A tryptophan on a strand near the target's C-terminus stands out at this binding site, where both a strand and a helix of the binder lean against its broad ring. The target is a 4'-phosphopantetheinyl transferase domain-containing protein from Streptomyces, and its partner is a 63-residue minibinder. All structures and binding outcomes here are computed, not measured.

Target sequence: MHVFSVLDETADCAQGCARPDGDGFAVAADSCPCGLWRGRLHTLVAWLLDCSPCEVRSTRDDFGRSRLSAGPLDLTVCRDEGGLLIACARGASVALSVSTVPSSLDAWAWLPFGAAERARAEAAPAAHRAALLTQWWTRKEAALRLTGRGGLAFAAEVDVLGVGPEGAVVVPETGILGTGGVAYVQDLPTDPDTAASVAASQPVSEAVVWRVRCPVPVGP

Starting binder: PPDIALKKYREGDKTVLEVEYWTNGKKLSDEEKEEIFQEIEKHFKDLNPKWEVIVKFSEGKFQ

Predicted starting complex, target first:
Amino acid sequence: MHVFSVLDETADCAQGCARPDGDGFAVAADSCPCGLWRGRLHTLVAWLLDCSPCEVRSTRDDFGRSRLSAGPLDLTVCRDEGGLLIACARGASVALSVSTVPSSLDAWAWLPFGAAERARAEAAPAAHRAALLTQWWTRKEAALRLTGRGGLAFAAEVDVLGVGPEGAVVVPETGILGTGGVAYVQDLPTDPDTAASVAASQPVSEAVVWRVRCPVPVGP
Amino acid sequence: PPDIALKKYREGDKTVLEVEYWTNGKKLSDEEKEEIFQEIEKHFKDLNPKWEVIVKFSEGKFQ
């Protein structure tokens, strides 16, 4: 499992198209009217992987998620405040989740969590609860994204404390939002105000995150 | 996570992947450098087996 945190110093779109953000980055980049953000994404991936930009392919799965590939590698991309996270694997599908740790918890922050998870978080020191819940949320969201679109209403049914061998998490079938299955999740090292996780469709080696400075030209 | 800069170039028939590893002022022993090199080579060779991987260490601030 290869995870790259790429510093994104690219210029804004001359047509004022919003820079894609969060979990929808690949979809939003694909929907940009001028094609700028998709072109920048494909150029960056091609440079990083030493392949032609035309070897980078975007497709949509049955749940409307963008699937990104480059030759034998499956990829997922999301954007955080510091840049892009790019995860790739050979012979497995991958999904990412990144979230900012909130400065305080409201009642809505607990909605994704079942009774056992809530009890464990309430037993933790109050100063650590926001980071803990956010980290667990990223495990759930990555697993749900791997198996479909997921949804906040189904997150409580995904137990991320009862993780099996190799990070295995069982995701129940959610009908039109996903088929369910087993996701192999790992927490990613991040800055203290951020939490991130990766999920894979097969057991994979420990993910290592690299903060990468790439002098990749922006544009087609 | 480690701070790196990547550079690629041709050397003969091989593509060289040069990985500059930034220690941000931490001094590394030769043994520590060898361990880091082995880890980096393993990860990048797994990504593209055709790369000739080299690692350079920088003790300066990551720029």
């Amino acid at each position: 499992m290869h995870v790259f945190s790429v510093l994104d110093e690219t210029a804004d779109c001359a047509q004022g198209c919003a820079r894609p953000d969060g979990d929808g980055f690949a979809v939003a980049a694909d929907s940009c009217p001028c094609g700028l953000w998709r072109g920048r994404l494909h150029t960056l991936v091609a440079w990083l992987l030493d392949c032609s930009p035309c070897e980078v392919r975007s497709t949509r799965d049955d749940f409307g998620r963008s699937r990104l590939s480059a030759g034998p590698l499956d990829l997922t991309v999301c954007r955080d405040e510091g840049g892009l996270l790019i995860a790739c694997a050979r012979g497995a599908s991958v999904a990412l989740s990144v979230s900012t740790v909130p400065s305080s918890l409201d009642a809505w922050a607990w909605l994704p969590f079942g009774a056992a998870e809530r009890a464990r978080a309430e037993a933790a020191p109050a100063a650590h609860r926001a980071a803990l819940l956010t980290q667990w949320w990223t495990r759930k969201e990555a697993a749900l994204r791997l198996t479909g679109r997921g949804g906040l209403a189904f997150a409580a049914e995904v137990d991320v404390l009862g993780v099996g061998p190799e990070g295995a998490v069982v995701v129940p079938e959610t009908g039109i939002l996903g088929t369910g299955g087993v996701a192999y999740v790992q927490d990613l090292p991040t800055d203290p105000d951020t939490a991130a996780s990766v999920a894979a469709s097969q057991p994979v080696s420990e993910a290592v995150v690299w903060r990468v400075r790439c002098p990749v030209p922006v544009g087609p | 996570p480690p701070d790196i800069a990547l550079k690629k170039y041709r050397e003969g028939d091989k593509t060289v992947l040069e990985v500059e590893y930034w220690t941000n002022g931490k001094k590394l022993s030769d043994e520590e450098k060898e361990e880091i090199f082995q880890e980096i080579e393993k990860h990048f060779k797994d990504l593209n087996p055709k790369w000739e991987v080299i690692v350079k260490f920088s003790e300066g601030k990551f720029q």

In the starting model, the binder's N-terminal stretch pairs backbone to backbone with target Arg211 and Arg213, beside that tryptophan, Trp210. Its helix covers target Trp210, His2 and Phe4, while its first strand runs on toward target Trp47 and Asp50. Each mutant is built on the running best, initially the starting binder.

## Mutant 1: L6Q and I40R

The L6Q/I40R mutant's affinity is estimated to be far lower than that of the running best. Binder Leu6 lies against target Trp47 and Val212, and binder Ile40, on the helix, against Trp210. The mutant cannot be placed reliably on the target. Polar groups probably suit these greasy surfaces poorly, though neither substitution is tested alone. Both are dropped.

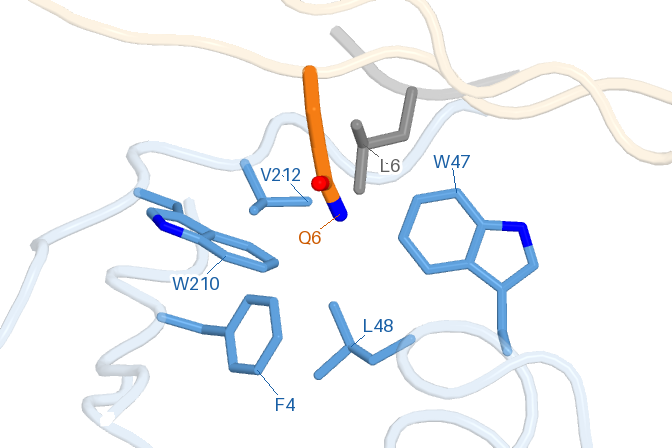
L6Q near target Trp47 and Val212, with the old side chain gray, the new one orange and target residues blue. In every panel, a dashed line is a polar contact in that particular model; the discussion ignores those that don't recur across predictions.

## Mutant 2: W51Y

With W51Y, the binder likely ranks above the running best. In a binder loop, Trp51 rests on target Asp50 and hydrogen-bonds to it. Tyr51 keeps the packing but bonds to the backbone of target Trp47 and Leu48, suggesting that its hydroxyl suits the end of that helix. Binder Thr15 also gains contact with Asp50, and the backbone of binder Asp46 bonds to target Arg90. W51Y is carried forward.

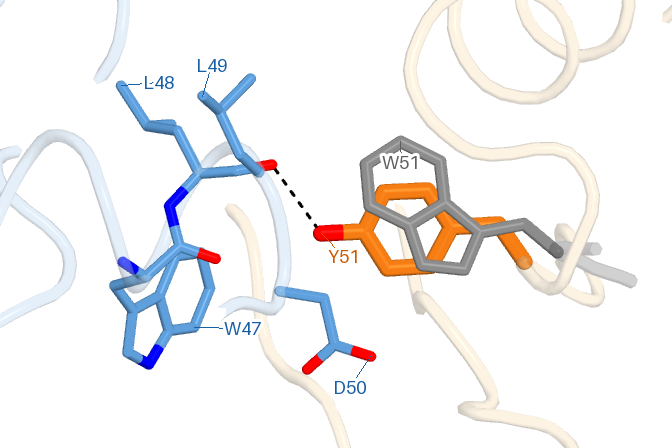
W51Y beside target Trp47, Leu48, Leu49 and Asp50.

## Mutant 3: I40M and D46N

Think of I40M with D46N as a predicted downgrade to binding. Both lie on the binder helix. Met40 covers target Trp210 as isoleucine does, while Asn46 keeps the hydrogen bonds to target His2 and Arg90 but stops packing against His2. Losing a negative charge near arginine could be the cost, as could methionine's flexibility. Neither is kept.

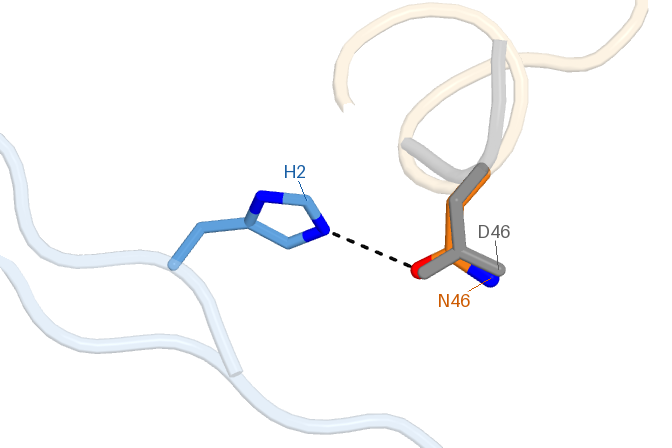
D46N beside target His2.

## Mutant 4: I4E

For I4E, computed affinity is far lower than for the running best. Binder Ile4 pairs through its backbone with target Arg211 and Arg213 and sets its side chain against Trp210 and Val212. With glutamate, no dependable binding arrangement emerges. Burying a carboxylate on this nonpolar patch is probably too costly, so Ile4 stays.

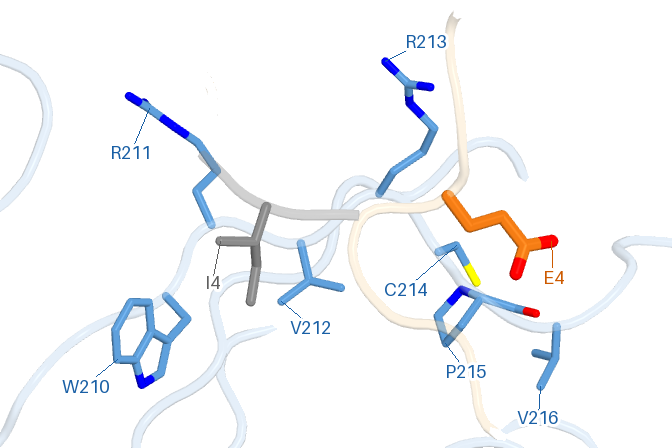
I4E, overlaid on the earlier design's pose, near target Trp210, Arg211, Val212 and Arg213.

## Mutant 5: R10P and L47F

Should the binder carry R10P and L47F, its affinity is expected to fall. Proline removes binder Arg10's salt bridge to target Asp50 and, lacking a backbone NH, may disturb the first strand. On the helix, Phe47 retains leucine's contacts with target His2, Phe4 and Leu49 and adds Leu48 and Cys88, but binder Asp46 loses its bond to Arg90. Despite the ring's wider reach, the pair is discarded.

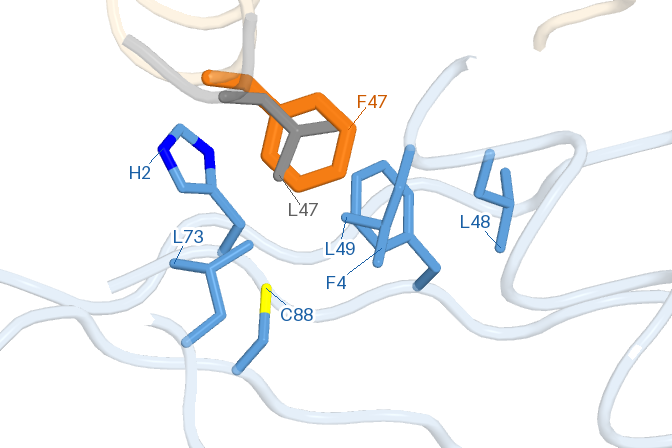
L47F among target His2, Phe4, Leu48, Leu49 and Cys88.

## Mutant 6: K8I, N48Q and F62Q

The K8I/N48Q/F62Q mutant's affinity is estimated to be much lower than that of the running best. Binder Lys8 lies along target Trp47, bonds to its backbone and forms a salt bridge with Asp50. Binder Phe62 rests on target Leu7 and Arg213, whereas Asn48 only grazes the target. The mutant's placement is uncertain, plausibly because two separate anchors change at once. None of the three is retained.

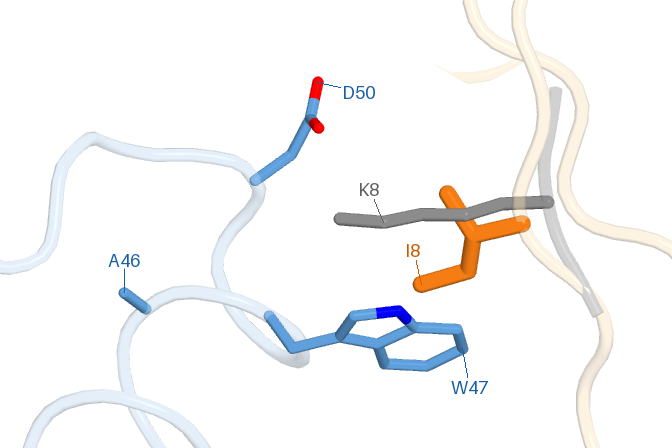
K8I, overlaid on the earlier design's pose, near target Ala46, Trp47 and Asp50.

## Mutant 7: T15K and N48K

With T15K and N48K, the binder likely ranks far below the running best. On the second strand, Lys15 replaces threonine's hydrogen bond and packing at target Asp50 with a salt bridge. In the loop, Lys48 goes beyond asparagine's faint contact, bonding to the backbone of target Leu48 and lying along Leu48, Leu49 and Asp50. Binder Tyr51 trades its Leu48 bond for one to Asp50. These contacts do not explain so large a loss, and both lysines are dropped.

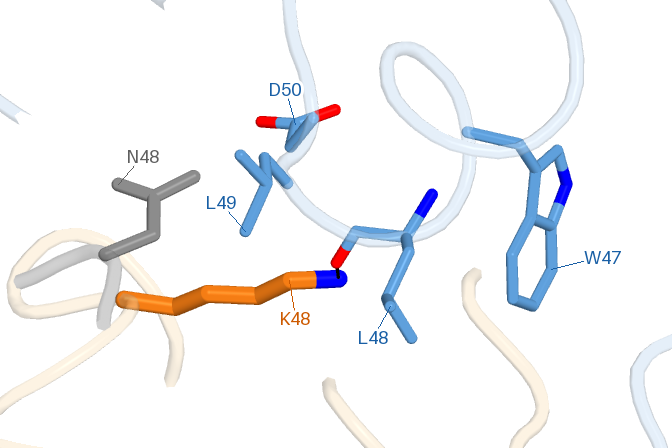
N48K beside target Leu48, Leu49 and Asp50.

## Mutant 8: W22Y and I40A

Think of W22Y with I40A as a predicted upgrade to binding. On the binder's second strand, Trp22 scarcely reaches target Arg213, but Tyr22 hydrogen-bonds to it. Ala40, though smaller than isoleucine, still meets target Trp210. Binder Phe62 adds packing on target Val212 and a backbone hydrogen bond to Arg213. The binder may be seating more snugly, though the credit cannot be divided. Both substitutions join the running best.

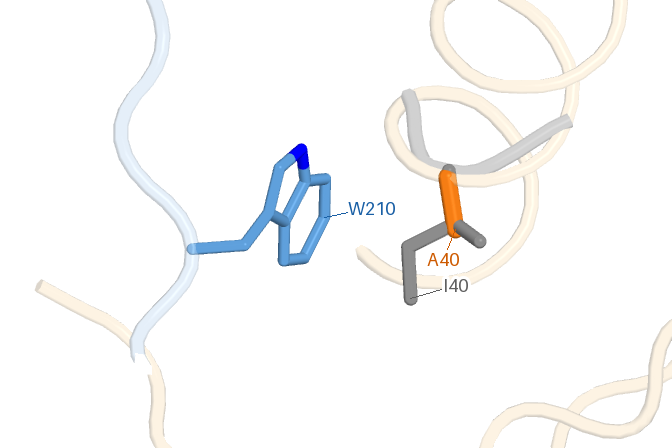
I40A beside target Trp210.

## Mutant 9: N48D and F62I

Against the running best, N48D with F62I gives far lower modelled affinity. Binder Asn48 now bonds to the backbone of target Leu49; aspartate instead puts a negative charge near target Asp50. Binder Phe62 spans target Leu7, Arg211, Val212 and Arg213, while isoleucine reaches only Arg213. Binder Thr15 and Tyr22 also lose hydrogen bonds. Repulsion and reduced packing may both contribute, and the mutant is set aside.

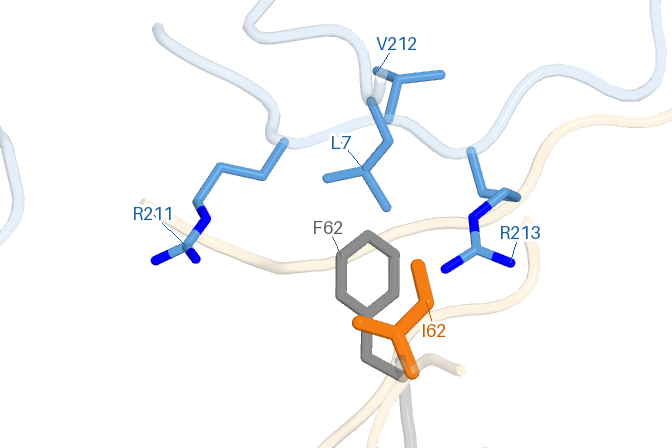
F62I near target Leu7, Arg211, Val212 and Arg213.

## Mutant 10: H43K and Y51V

Should the binder carry H43K and Y51V, its affinity is predicted to fall. On the helix, His43 touches target Val208 and Trp210; Lys43 contacts His2, Phe4 and Trp210 and bonds to His2. Val51 makes no lasting contact, giving up tyrosine's hold on target Trp47, Leu48 and Asp50. Short and without a hydroxyl, valine seems the likelier cause, but it is not isolated. The running best stands.

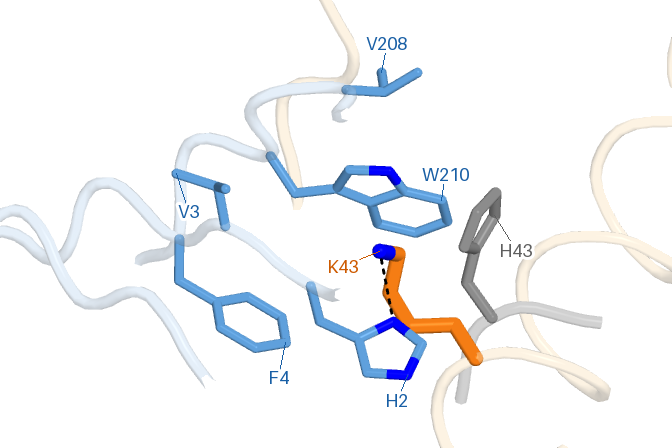
H43K among target His2, Phe4, Val208 and Trp210.

## Mutant 11: Q63N

The Q63N mutant's affinity is estimated to be close to that of the running best. At the binder's C-terminus, either amide merely brushes target Leu7 and Arg213, so shortening the side chain presumably has little to disrupt. Gln63 stays.

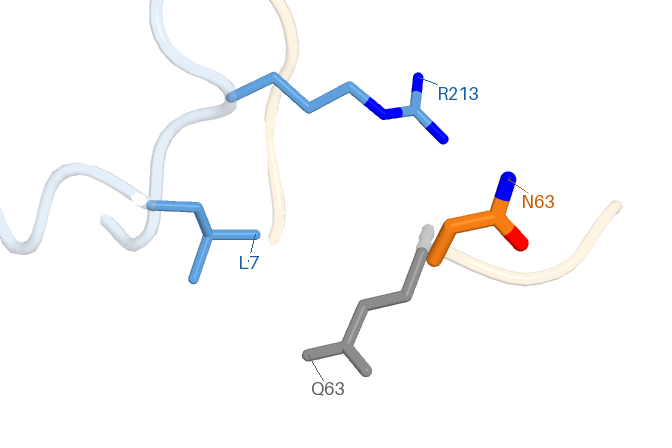
Q63N near target Leu7 and Arg213.

## Mutant 12: P1G, T15R and E39L

With P1G, T15R and E39L, the binder likely ranks above the running best. Gly1 loosens proline's contact with target Pro189 and Val209, and Arg15 gives up threonine's contact with target Asp50. On the helix, however, Glu39 only skims target Trp210, whereas Leu39 settles against both it and Val208. That hydrophobic cover is a plausible, though unisolated, source of the gain.

Elsewhere, binder Pro2 reaches Val208 and binder Asp46 forms a salt bridge with target Arg90. Binder Asn48 moves its hydrogen bond to the backbone of target Leu48, which Tyr51 releases, and binder Lys8 loses its salt bridge. All three substitutions are carried forward.

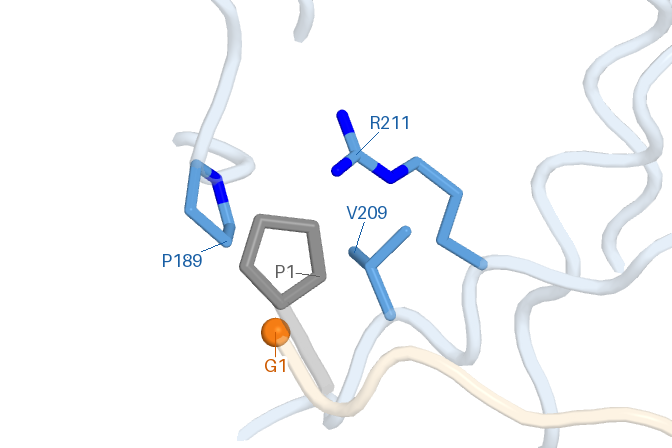
P1G near target Pro189, Val209 and Arg211.

## Mutant 13: L39K and F62L

Think of L39K with F62L as a large predicted downgrade. Lys39 abandons leucine's packing on target Val208 and hardly meets Trp210. Leu62 keeps target Leu7 and Arg213 but loses Arg211, Val212 and the backbone hydrogen bond, and binder Tyr22 no longer bonds to Arg213. Thinner packing at both ends of the target strand probably explains the loss. Neither substitution is adopted.

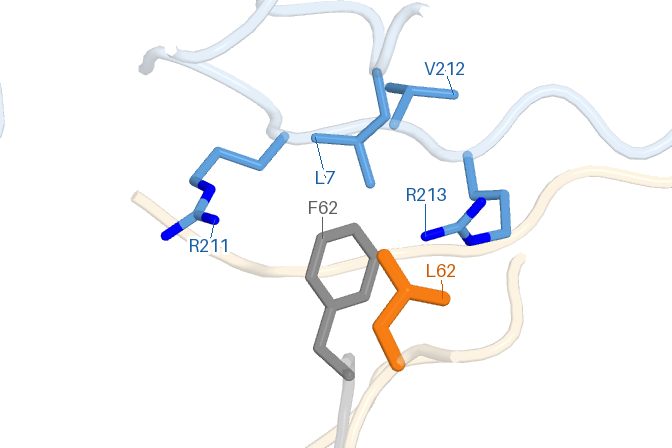
F62L near target Leu7, Arg211, Val212 and Arg213.

## Mutant 14: L47S

For L47S, computed affinity is lower than for the running best. Binder Leu47 nestles among target His2, Phe4 and Leu49. Serine makes only glancing contacts, and neighbouring Asp46 loses its backbone bond to target Arg90. A small polar side chain apparently leaves this largely hydrophobic patch underfilled, so Leu47 remains.

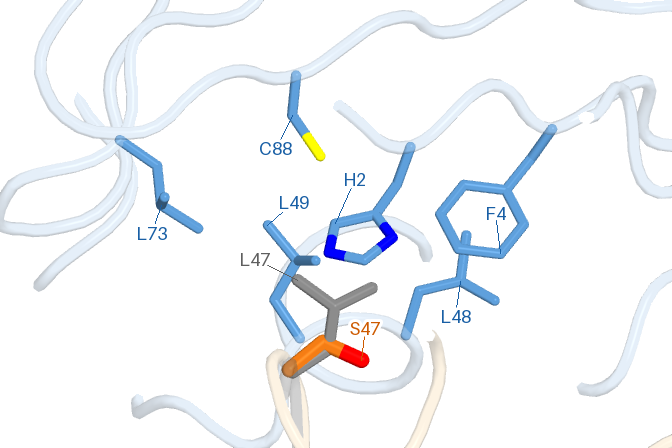
L47S among target His2, Phe4, Leu48 and Leu49.

## Mutant 15: I4Y, L39V and H43Y

Should the binder carry I4Y, L39V and H43Y, its affinity is expected to fall sharply. Tyr4 preserves strand pairing but loses target Val212, and the shorter Val39 loses target Val208. Tyr43 keeps histidine's partners, target His2 and Trp210, and adds Phe4 and the Val3 backbone. Binder Pro2, Tyr22 and Asp46 each lose an interaction. All three new side chains touch Trp210, so their altered shapes may shift the fit around it. They are dropped.

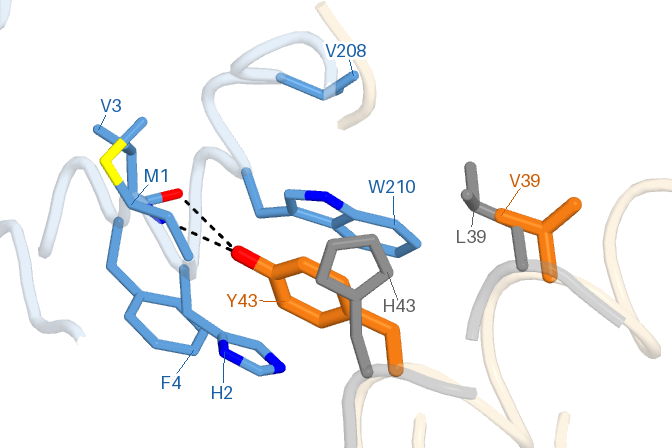
H43Y and L39V near target His2, Val3, Phe4, Val208 and Trp210.

## Mutant 16: K8L and F44Y

The K8L/F44Y mutant's affinity is estimated to be far below that of the running best. Its bound position is unresolved, so only the old contacts guide us. Leucine's side chain cannot make binder Lys8's hydrogen bond to the backbone of target Trp47. On the helix, Phe44 lies against target Phe4 and Trp210, where an added hydroxyl might be buried without a partner. Either could be responsible, and neither is kept.

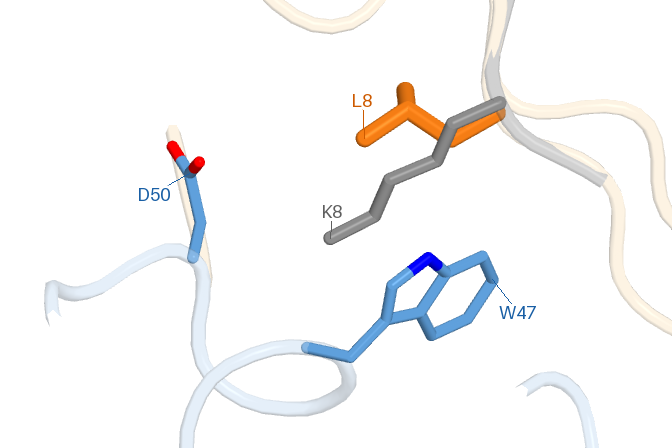
K8L, overlaid on the earlier design's pose, near target Trp47 and Asp50.

## Mutant 17: F62L

With F62L alone, the binder likely ranks below the running best. Leu62 touches target Leu7, Arg211 and Arg213 but loses phenylalanine's Val212 contact and backbone hydrogen bond. Binder Tyr22 again loses its bond to Arg213, suggesting that the flat Phe62 ring helps organize this corner. The steeper fall in mutant 13 implies that L39K adds a cost there. Phe62 stays.

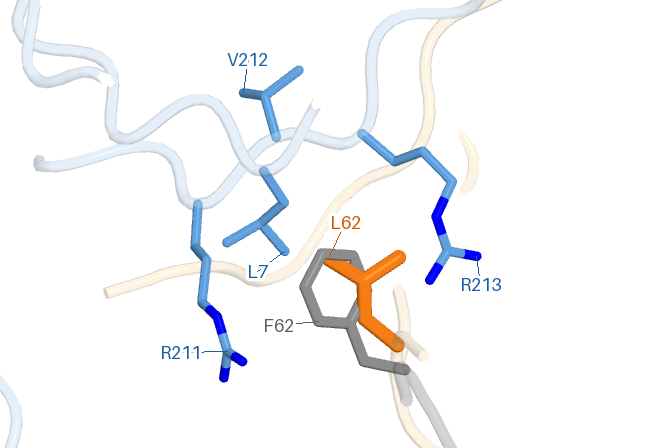
F62L beside target Leu7, Arg211, Val212 and Arg213.

## Mutant 18: K7R

Think of K7R as neutral for predicted binding. Side chains alternate along a strand, so binder position 7 probably faces away from the surface that Leu6 and Lys8 engage. Lysine and arginine share a charge, and each only grazes target Trp47. Lys7 is retained.

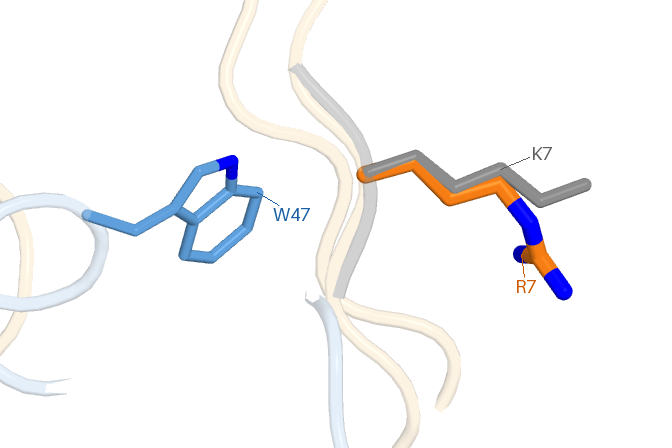
K7R near target Trp47.

## The final design

The overall best is mutant 12, which carries P1G, T15R, W22Y, E39L, I40A and W51Y. It is predicted to bind far better than the starting binder, and its interface is modelled with confidence.

Final binder: GPDIALKKYREGDKRVLEVEYYTNGKKLSDEEKEEIFQLAEKHFKDLNPKYEVIVKFSEGKFQ

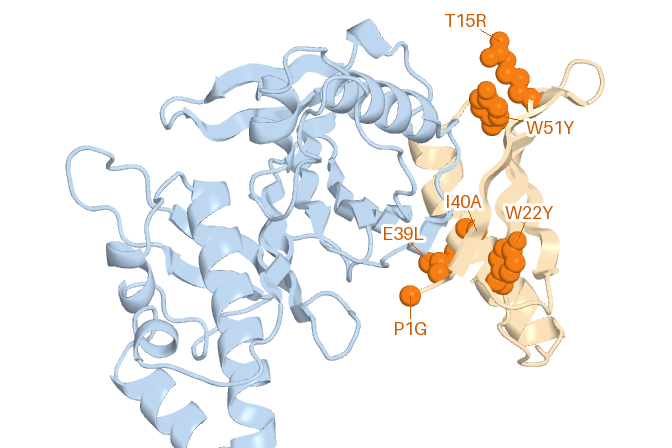
The final complex, with the target pale blue, the binder pale orange and side chains that differ from the start as orange spheres.

## What this target wants from a binder

The predictions favor backbone pairing with target Arg211 and Arg213, supported by nonpolar side chains: binder Ile4 against Trp210 and Val212, and Leu6 against Trp47 and Val212. On the binder helix, they favor leucine at 39, with room for a small alanine at 40, while His43 and Phe44 complete the cover of target Trp210. Binder position 47 suits a sizeable hydrophobe such as leucine, next to an Asp46 that engages target His2 and Arg90.

At the edges, the favored binder has aromatic Phe62 and hydrogen-bonding Tyr22 at target Arg213, with Lys8 and neutral Asn48 bonding to the backbone of target Trp47 and Leu48. Tyrosine is preferred to tryptophan at binder position 51, although only its packing on target Asp50 persists in the final model.

The clearest things to avoid are glutamate at binder position 4, serine at 47 and loss of the ring at 62. Evidence from combined substitutions also argues against polar residues at 6, charges at 39, 40 or 48, aliphatic replacements for Lys8 and proline within the first strand.